# Mutating a minibinder against a bacterial DNA-binding protein

The target is a DNA-binding protein from Pseudomonadota.

Target sequence: MQGELHSYIANNVTKGDVIPHSGGCRKIRWTLQGKGKSAGIRVIYYNQLENGVINLLLAYAKSKQENIPSHILKQIVKELDNG

Starting binder: EEERENEREARRIAEILASPENYRALKRALYGDSDDDVDFSAARFDRKTGKILAAAFIKNGEIYFRRVQ

A model of the two together, with the target as the first chain:
């Protein structure tokens, strides 16, 4: 199940919605296509172009709010870069 | 060597997400002021192959690692 998600992201790096002012995060809503009607999964990832590795920052189940405020994500990215 | 670096970085991401300030902010943003703990996942994967290089899970505020090849 998660392998399908990671393969999807790897093949579609530019298809996630850009989260403005987040420091480079994108959001994808992923529903199990062809696998039935399981609850959707939301993913926020940060693409590190330099080394060809993608950081999946957050994968979580369906929530009441779809959007994380960009300043929260920007702080997380800043901690990643400074750390 | 490369495997250890990916594991270290996945752990860093999970530790940042699990910090009390970040965890509470994320939980509130996504689920409101619920008292329930929530589960998150973090991972690193290869853009070219889609292979999972390292993964970590946050469950009830605690971090769990899963070894991957």
């Amino acid at each position: 199940m998660q392998g399908e998600l990671h393969s999807y992201i790897a093949n579609n790096v530019t298809k996630g919605d850009v989260i403005p002012h987040s420091g480079g995060c994108r959001k994808i809503r992923w529903t199990l296509q062809g696998k039935g009607k399981s609850a959707g999964i939301r993913v926020i990832y940060y693409n590190q172009l330099e080394n060809g590795v993608i950081n999946l920052l957050l994968a979580y189940a369906k929530s009441k709010q779809e959007n994380i405020p960009s300043h929260i994500l920007k702080q997380i990215v800043k901690e990643l870069d400074n750390g | 060597e490369e495997e250890r670096e990916n594991e270290r970085e996945a752990r860093r991401i999970a530790e940042i997400l699990a910090s009390p300030e970040n965890y509470r902010a994320l939980k509130r943003a996504l689920y409101g002021d619920s008292d329930d703990d929530v589960d998150f996942s973090a991972a690193r994967f290869d853009r070219k192959t889609g292979k999972i290089l390292a993964a970590a899970f946050i469950k009830n505020g605690e971090i769990y690692f899963r070894r991957v090849q």

All structures and binding effects described here are computed, not measured.

## The binder's first strand and second helix

Design 1 introduces Y31F+F45I. Binder Y31, in the second helix, touches target S63 and hydrogen-bonds to the backbone of target A61. Binder F45, in the first strand, lies against target H6, I9, A10, I54 and L56. With these mutations, the binder is predicted to hold the target about as firmly, so the starting sequence remains the working design.

F31 exchanges the hydrogen bond for packing on target Y60 and K62. I45 keeps the backbone bond to target I54 but packs only against target H6 and L56. Either both mutations are tolerated or their effects cancel.

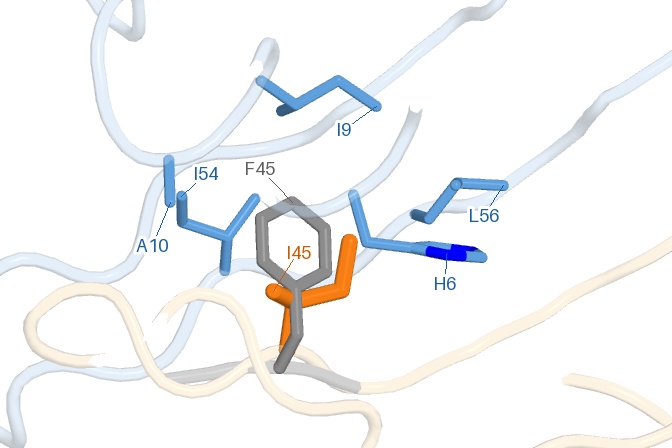
F45I beside target H6, I9, A10, I54 and L56, with the old side chain gray, the new one orange and target residues blue. Each close-up shows one of several predicted models, with close polar atoms joined by dashes; the text counts only contacts that most of the models share.

Design 2 carries R12L+L26H+D46I. Binder R12 contacts target L80, binder L26 sits among target L58, I68, I72 and I76, and binder D46 grazes target A10 and G52. The predicted hold is far looser. No reliable bound structure emerges, but a polar histidine plausibly fits poorly among those aliphatic side chains.

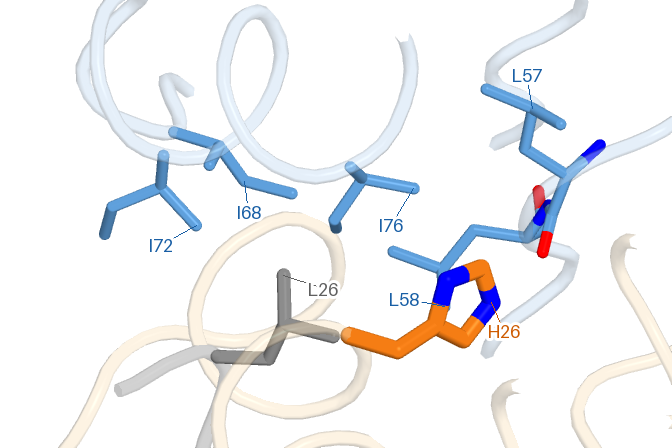
L26H, overlaid on the earlier pose, among target L58, I68, I72 and I76.

Design 3 combines D39A+F40D+F45H. Binder D39 hardly reaches the target, whereas binder F40 rests on target L58 and Y60, and binder F45 covers the patch around target I9 and I54. The combination likely disfavors complex formation strongly. The binder cannot be placed with confidence, perhaps because charged and polar groups replace the phenyl rings that covered nonpolar surfaces.

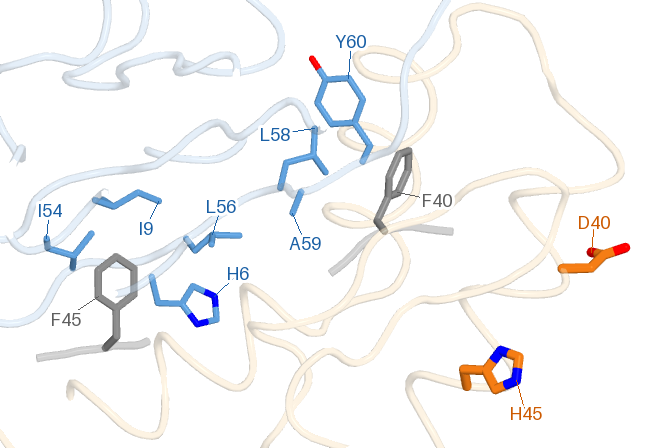
F45H and F40D, overlaid on the earlier pose, with target H6, I9, I54, L58 and Y60.

Design 4 makes F40Q+R47L+I52F. Besides the F40 ring, it replaces binder R47, which lies along target V13 and I54, and binder I52, which touches target H6. Predicted affinity falls relative to the working design. The new contacts are uncertain; glutamine may be a poor cover for target L58 and Y60, although either loop mutation could contribute.

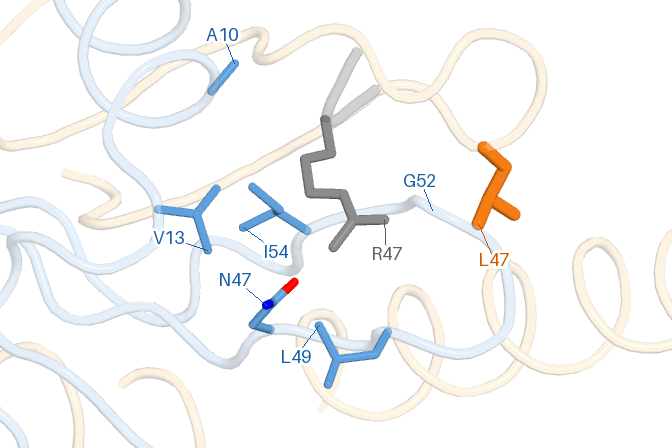
R47L, overlaid on the earlier pose, near target V13, G52 and I54.

Design 5 tests A25L+L30E+F45I. Along with the ring at binder position 45, this alters binder A25, which touches target I72, and binder L30, which nestles against target Y60 and I68. The binder is expected to hold the target much less firmly, and its placement is unresolved. Since F45I is tolerated in design 1, suspicion falls on the helix mutations, especially L30E, which brings a charge to a hydrophobic site.

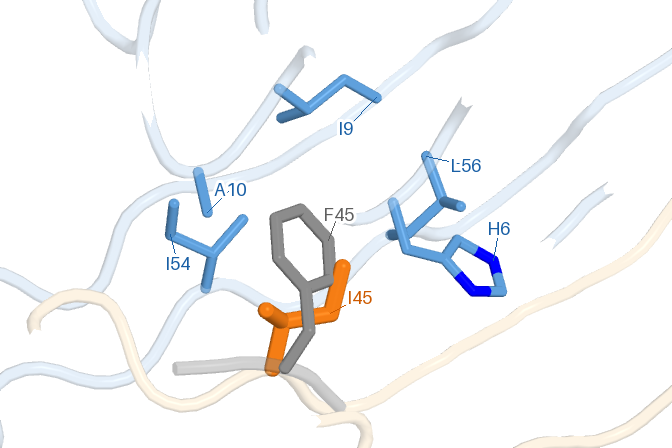
F45I with target H6, I9, A10, I54 and L56.

## The strand around target L57 and the neighboring helices

Design 6 makes the single mutation A42L, at a strand position that only brushes target L56 and L57. The predicted hold is tighter, and this becomes the working design.

Binder L42 now packs against target L57, suggesting that it fills space alanine leaves empty. Other contacts adjust: binder N22 gains a hydrogen bond to target Q75, while binder I13, L30 and F45 lose contacts with target N55, Q65 and A10, respectively.

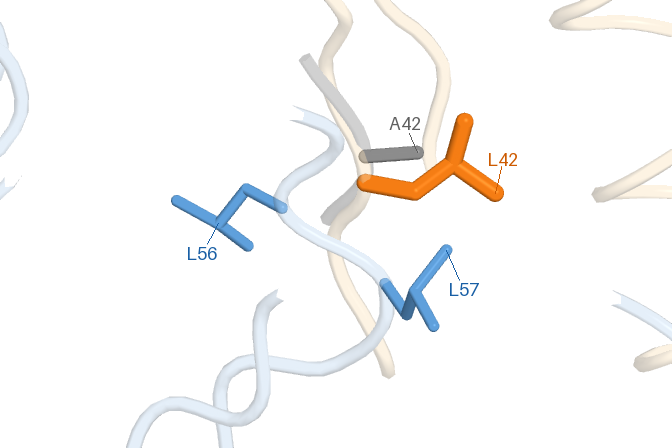
A42L beside target L56 and L57.

Design 7 changes the same position with L42W, replacing the leucine that meets target L57. This mutation likely disfavors complex formation by a wide margin. W42 still touches target L57, but binder I13 no longer does. The large, rigid indole probably crowds the space where the binder's strand and first helix meet the target.

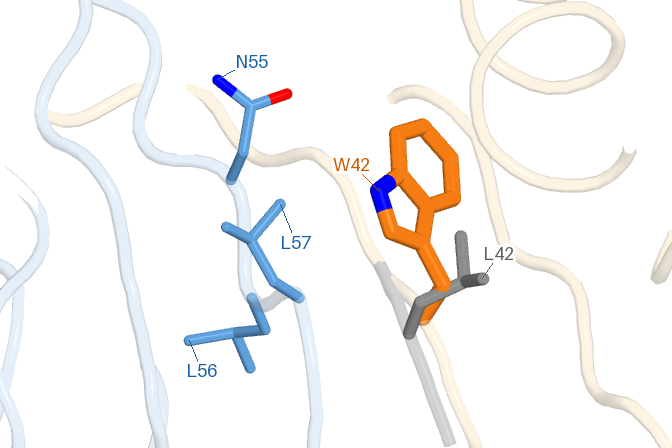
L42W beside target N55, L56 and L57.

Design 8 introduces L17G+Y31Q+S41V. Binder L17 contacts target L58 and I76, binder Y31 now rests on target Y60 and S63, and binder S41 pairs its backbone with target A59. Computed affinity falls sharply, and no dependable pose is found. L17G is a plausible cause, since glycine both removes hydrophobic packing and tends to destabilize a helix.

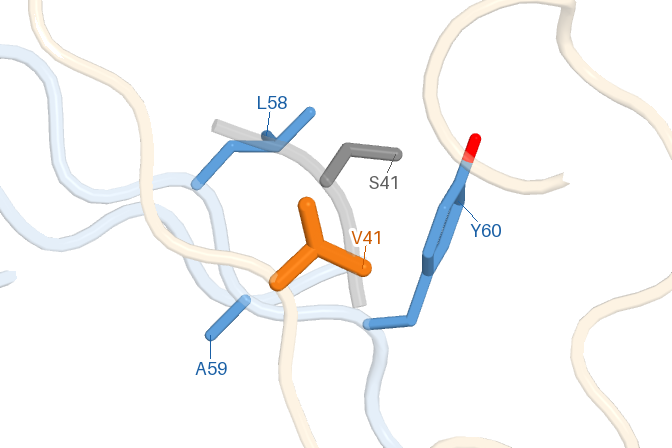
S41V near target L58, A59 and Y60.

Design 9 carries I13H+L26I+A29L+S41F. Binder I13 lies against target L57, I76 and L80. Binder L26 touches target P69 and I72, binder A29 also meets target P69, and binder S41 bonds to the target backbone. The binder is predicted to hold the target far less firmly.

H13 hydrogen-bonds to the backbone of target L57 but loses target L80, as does binder E9. I26 loses target P69, while L29 and F41 keep their predecessors' contacts. The new hydrogen bond may not repay the cost of burying a polar ring and thinning the hydrophobic packing.

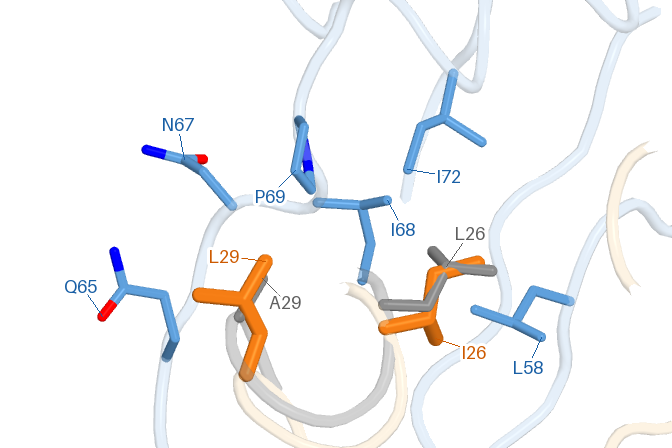
A29L and L26I with target I68, P69 and I72.

Design 10 pairs N22V+L42I. Binder N22 touches target I72 and hydrogen-bonds to target Q75, and binder L42 rests on target L57. The modelled hold is neither appreciably tighter nor looser, so the working design stands.

V22 keeps the packing without the hydrogen bond, binder I16 loses target Q75, and I42 only skims target L56 and L57. The contacts do not explain why these losses cost so little.

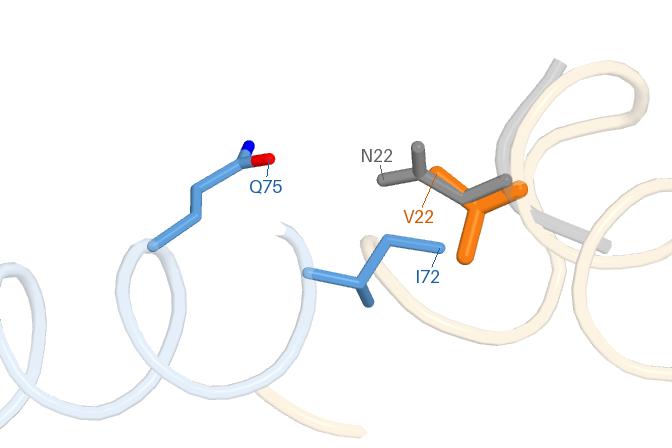
N22V beside target I72 and Q75.

Design 11 combines L17V+N22Y+L26V+R47Q. The three helical residues together contact target L58, P69, I72, Q75 and I76, while binder R47 covers target V13 and I54. The set likely disfavors complex formation strongly. Without a trustworthy structure the cause is uncertain, but the shorter valines may leave gaps, and their branching near the backbone suits helices poorly.

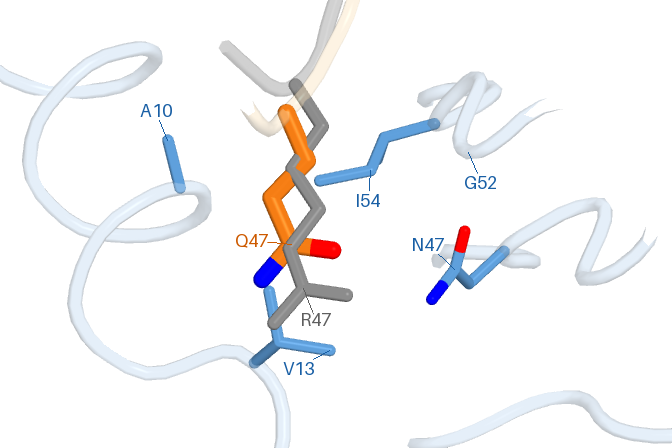
R47Q near target A10, V13, G52 and I54.

## The paired strands and flanking loops

Design 12 makes D39P+S41Y+F65M. Binder D39 and F65 have no persistent target contact, and binder S41 offers only its backbone bond to target A59. Predicted affinity rises, and all three mutations enter the working design.

Y41 keeps that bond, packs against target Q2, H6, L56 and A59, and hydrogen-bonds to target H6. P39 scarcely touches the target and M65 makes no lasting contact, so tyrosine is the likeliest contributor, though it is not tested alone. Phenylalanine makes no such contacts in design 9, which could reflect its missing hydroxyl or the accompanying mutations.

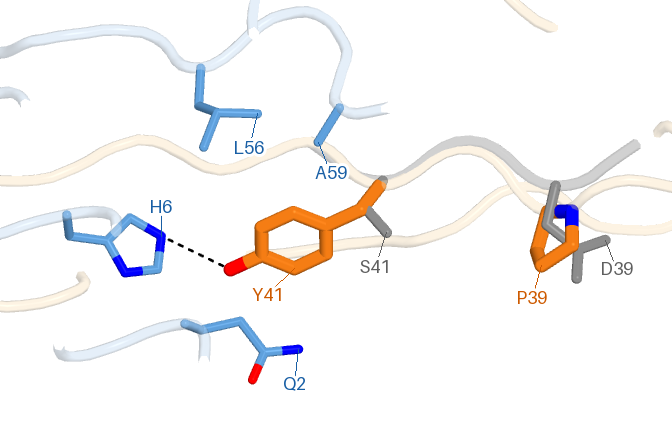
S41Y and D39P with target Q2, H6, L56 and A59.

Design 13 tests A29H+Y31E+P39I. Binder A29 touches target P69, binder Y31 contacts target A61 and S63, and binder P39 grazes target A59. The binder is expected to hold the target about as firmly, and the mutations are not kept.

H29 spreads along target Q65, N67, I68 and P69 and hydrogen-bonds to that loop's backbone. E31 nearly leaves the interface, binder L30 loses a backbone bond to target S63, and I39 stays peripheral. Gains and losses may balance.

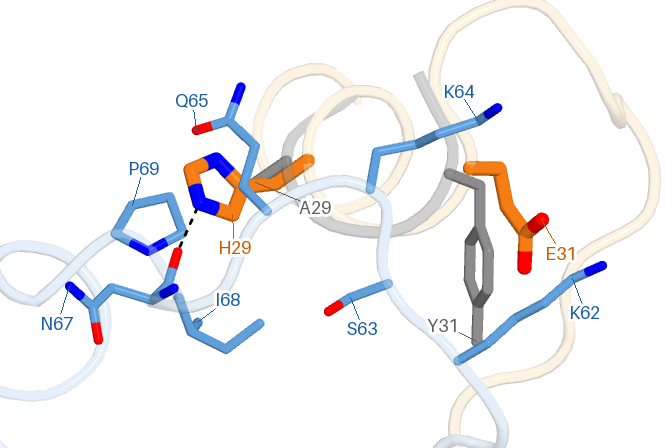
A29H and Y31E along the target loop, including S63, K64, Q65, N67 and P69.

Design 14 introduces A29R+R44E+D46L. Binder A29 meets target P69, and binder D46 brushes target G52. Binder R44 hydrogen-bonds to target Q48 and N55 and lies over target V53. The predicted hold is much looser.

R29 adds a backbone bond to target Q65. E44 now pairs with the backbone of target L56, and L46 with that of target I54, the usual partners of binder residues 43 and 45. The strand thus appears to slip by one residue, and its new contacts probably fail to replace those of the arginine and the original alignment.

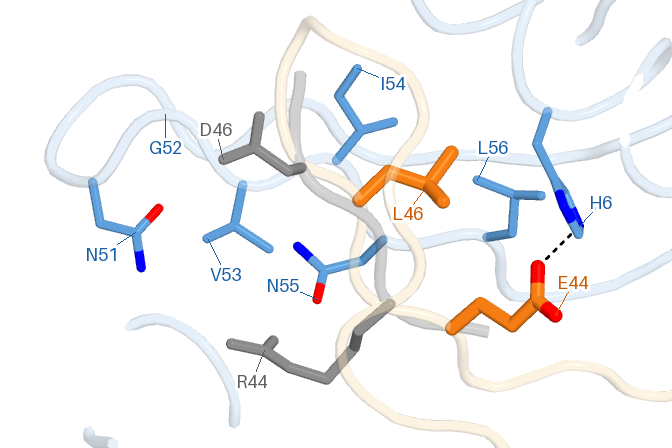
R44E and D46L with target H6, I54, N55 and L56.

Design 15 pairs E3R+G50A. Binder E3 makes no stable target contact, and binder G50, in a loop, just reaches target H6. The pair likely favors complex formation, and both mutations join the working design.

A50 packs against target H6 and S7, while R3 remains off the interface. Binder L30 and Y31 lose contacts around target S63. The added methyl group may fill a small gap, although an effect of the charge reversal cannot be excluded.

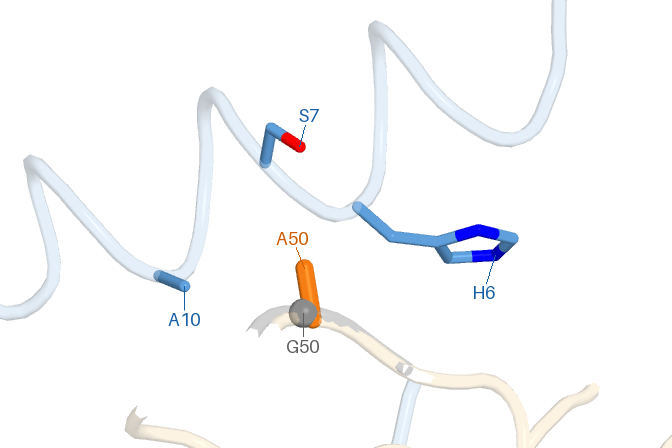
G50A beside target H6, S7 and A10.

## The hydrophobic faces of the helices and strand

Design 16 carries L30V+F45M. Binder L30 sits against target Y60 and I68, and binder F45 against target H6, I9 and I54. Computed affinity falls steeply relative to the working design. No convincing bound arrangement is found. Both replacements are nonpolar, which suggests that shape and reach also matter at one or both sites.

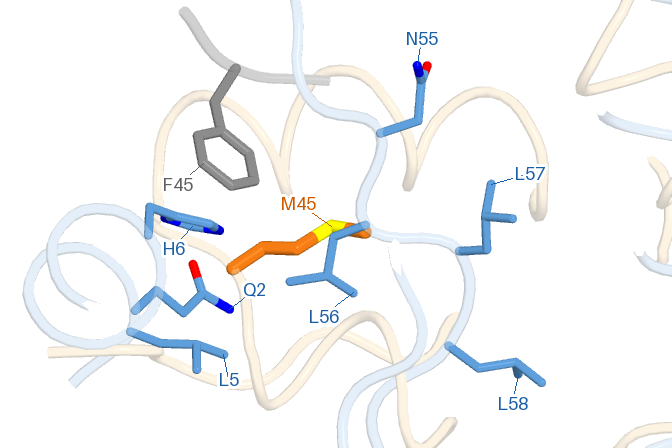
F45M, overlaid on the earlier pose, with target Q2, L5, H6 and L56.

Design 17 makes A25S+L30F+L42I+F45L. Binder A25 skims target P69 and I72, binder L42 touches target L57, and binder L30 and F45 occupy the patches just described. The binder is predicted to hold the target much less firmly.

The binder shifts position, leaving S25, F30 and L45 without sustained contacts and I42 hardly touching target L57. Because L42I is tolerated in design 10, altered shapes at positions 30 and 45 are likelier causes, though serine could also weaken the helix.

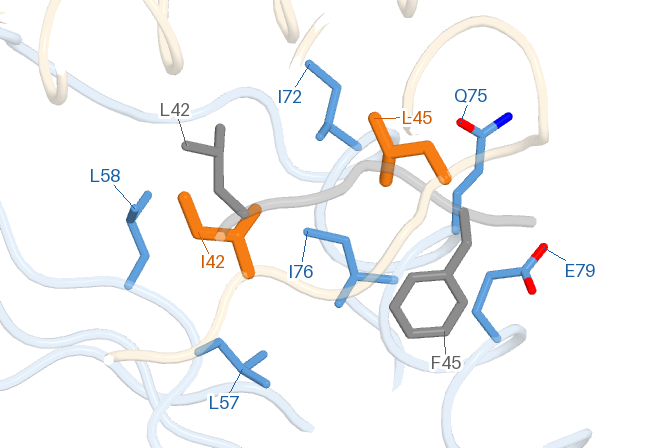
F45L and L42I, with the old binder overlaid on the new pose, near target L57, L58, I72 and I76.

Design 18 combines E9A+I13V+I52L+K59R. Binder E9 grazes target L80, and binder I13 packs against target L57, I76 and L80. Binder I52 touches target H6, while binder K59 has no regular partner on the target. The predicted hold is tighter, and this becomes the working design.

Binder V13 keeps target I76 and L80 but loses target L57. Binder A9 and L52 make only glancing contact, R59 stays uninvolved, and Y41 stops packing on target H6 while still hydrogen-bonding to it. These contacts do not explain the gain.

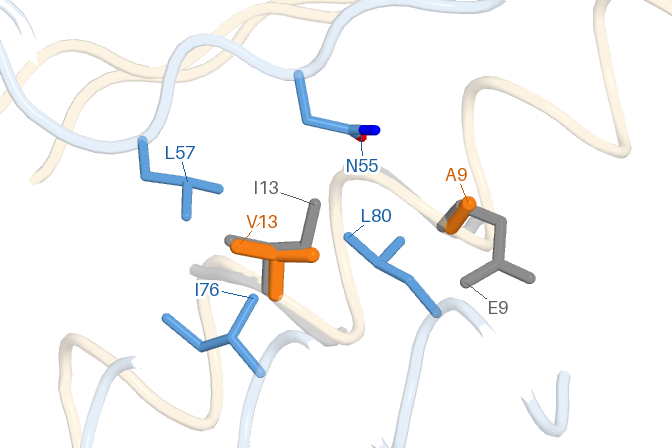
I13V and E9A with target N55, L57, I76 and L80.

## The interface as a whole

Design 18 is the best overall and is predicted to bind far better than the starting binder. It accumulates A42L, D39P+S41Y+F65M, E3R+G50A and E9A+I13V+I52L+K59R.

Final binder: EERRENERAARRVAEILASPENYRALKRALYGDSDDDVPFYLARFDRKTAKLLAAAFIRNGEIYMRRVQ

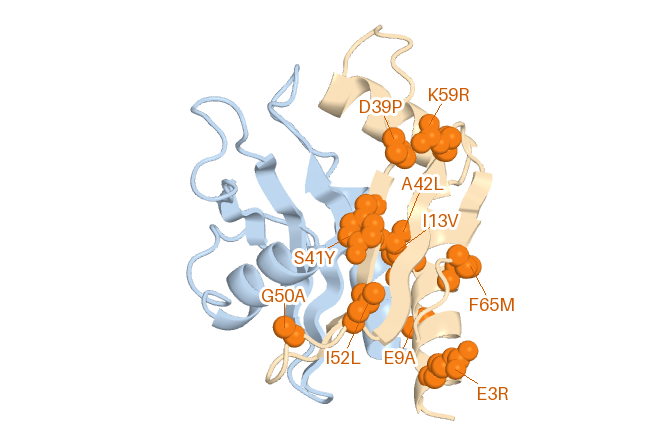
The final complex, with the target pale blue, the binder pale orange and side chains that differ from the start as orange spheres.

The predictions favor a binder strand that pairs with the target's exposed strand edge, with the backbones of binder A43, F45 and R47 bonded to target L56, I54 and G52, respectively. Along this strand they favor phenylalanine at 40 against target L58, tyrosine at 41 reaching target H6, and a medium-sized aliphatic residue at 42 beside target L57. Arginine at 44 supplies hydrogen bonds to target Q48 and N55, and phenylalanine at 45 covers target H6, I9 and I54. In the following loop, alanine at 50 fits against target H6 and S7.

On the binder's helices, the predictions favor aliphatic side chains at 13, 16, 17 and 26 facing target I72, I76 and L80, and leucine at 30 against target Y60 and I68. Polar residues line the rim, where binder R12 forms a salt bridge with target E79 and binder N22 bonds to target Q75. Binder positions 22, 29, 31 and 39 appear to accept some variation.

The clearest thing to avoid is tryptophan at binder position 42. The other warnings come from combined mutations and are less certain individually: the predictions disfavor polar or charged residues at binder positions 13, 26, 30 and 40, shorter side chains at 17 and 26, reshaping 30 and 45 together, and changes at 44 and 46 that let the strand slip out of register.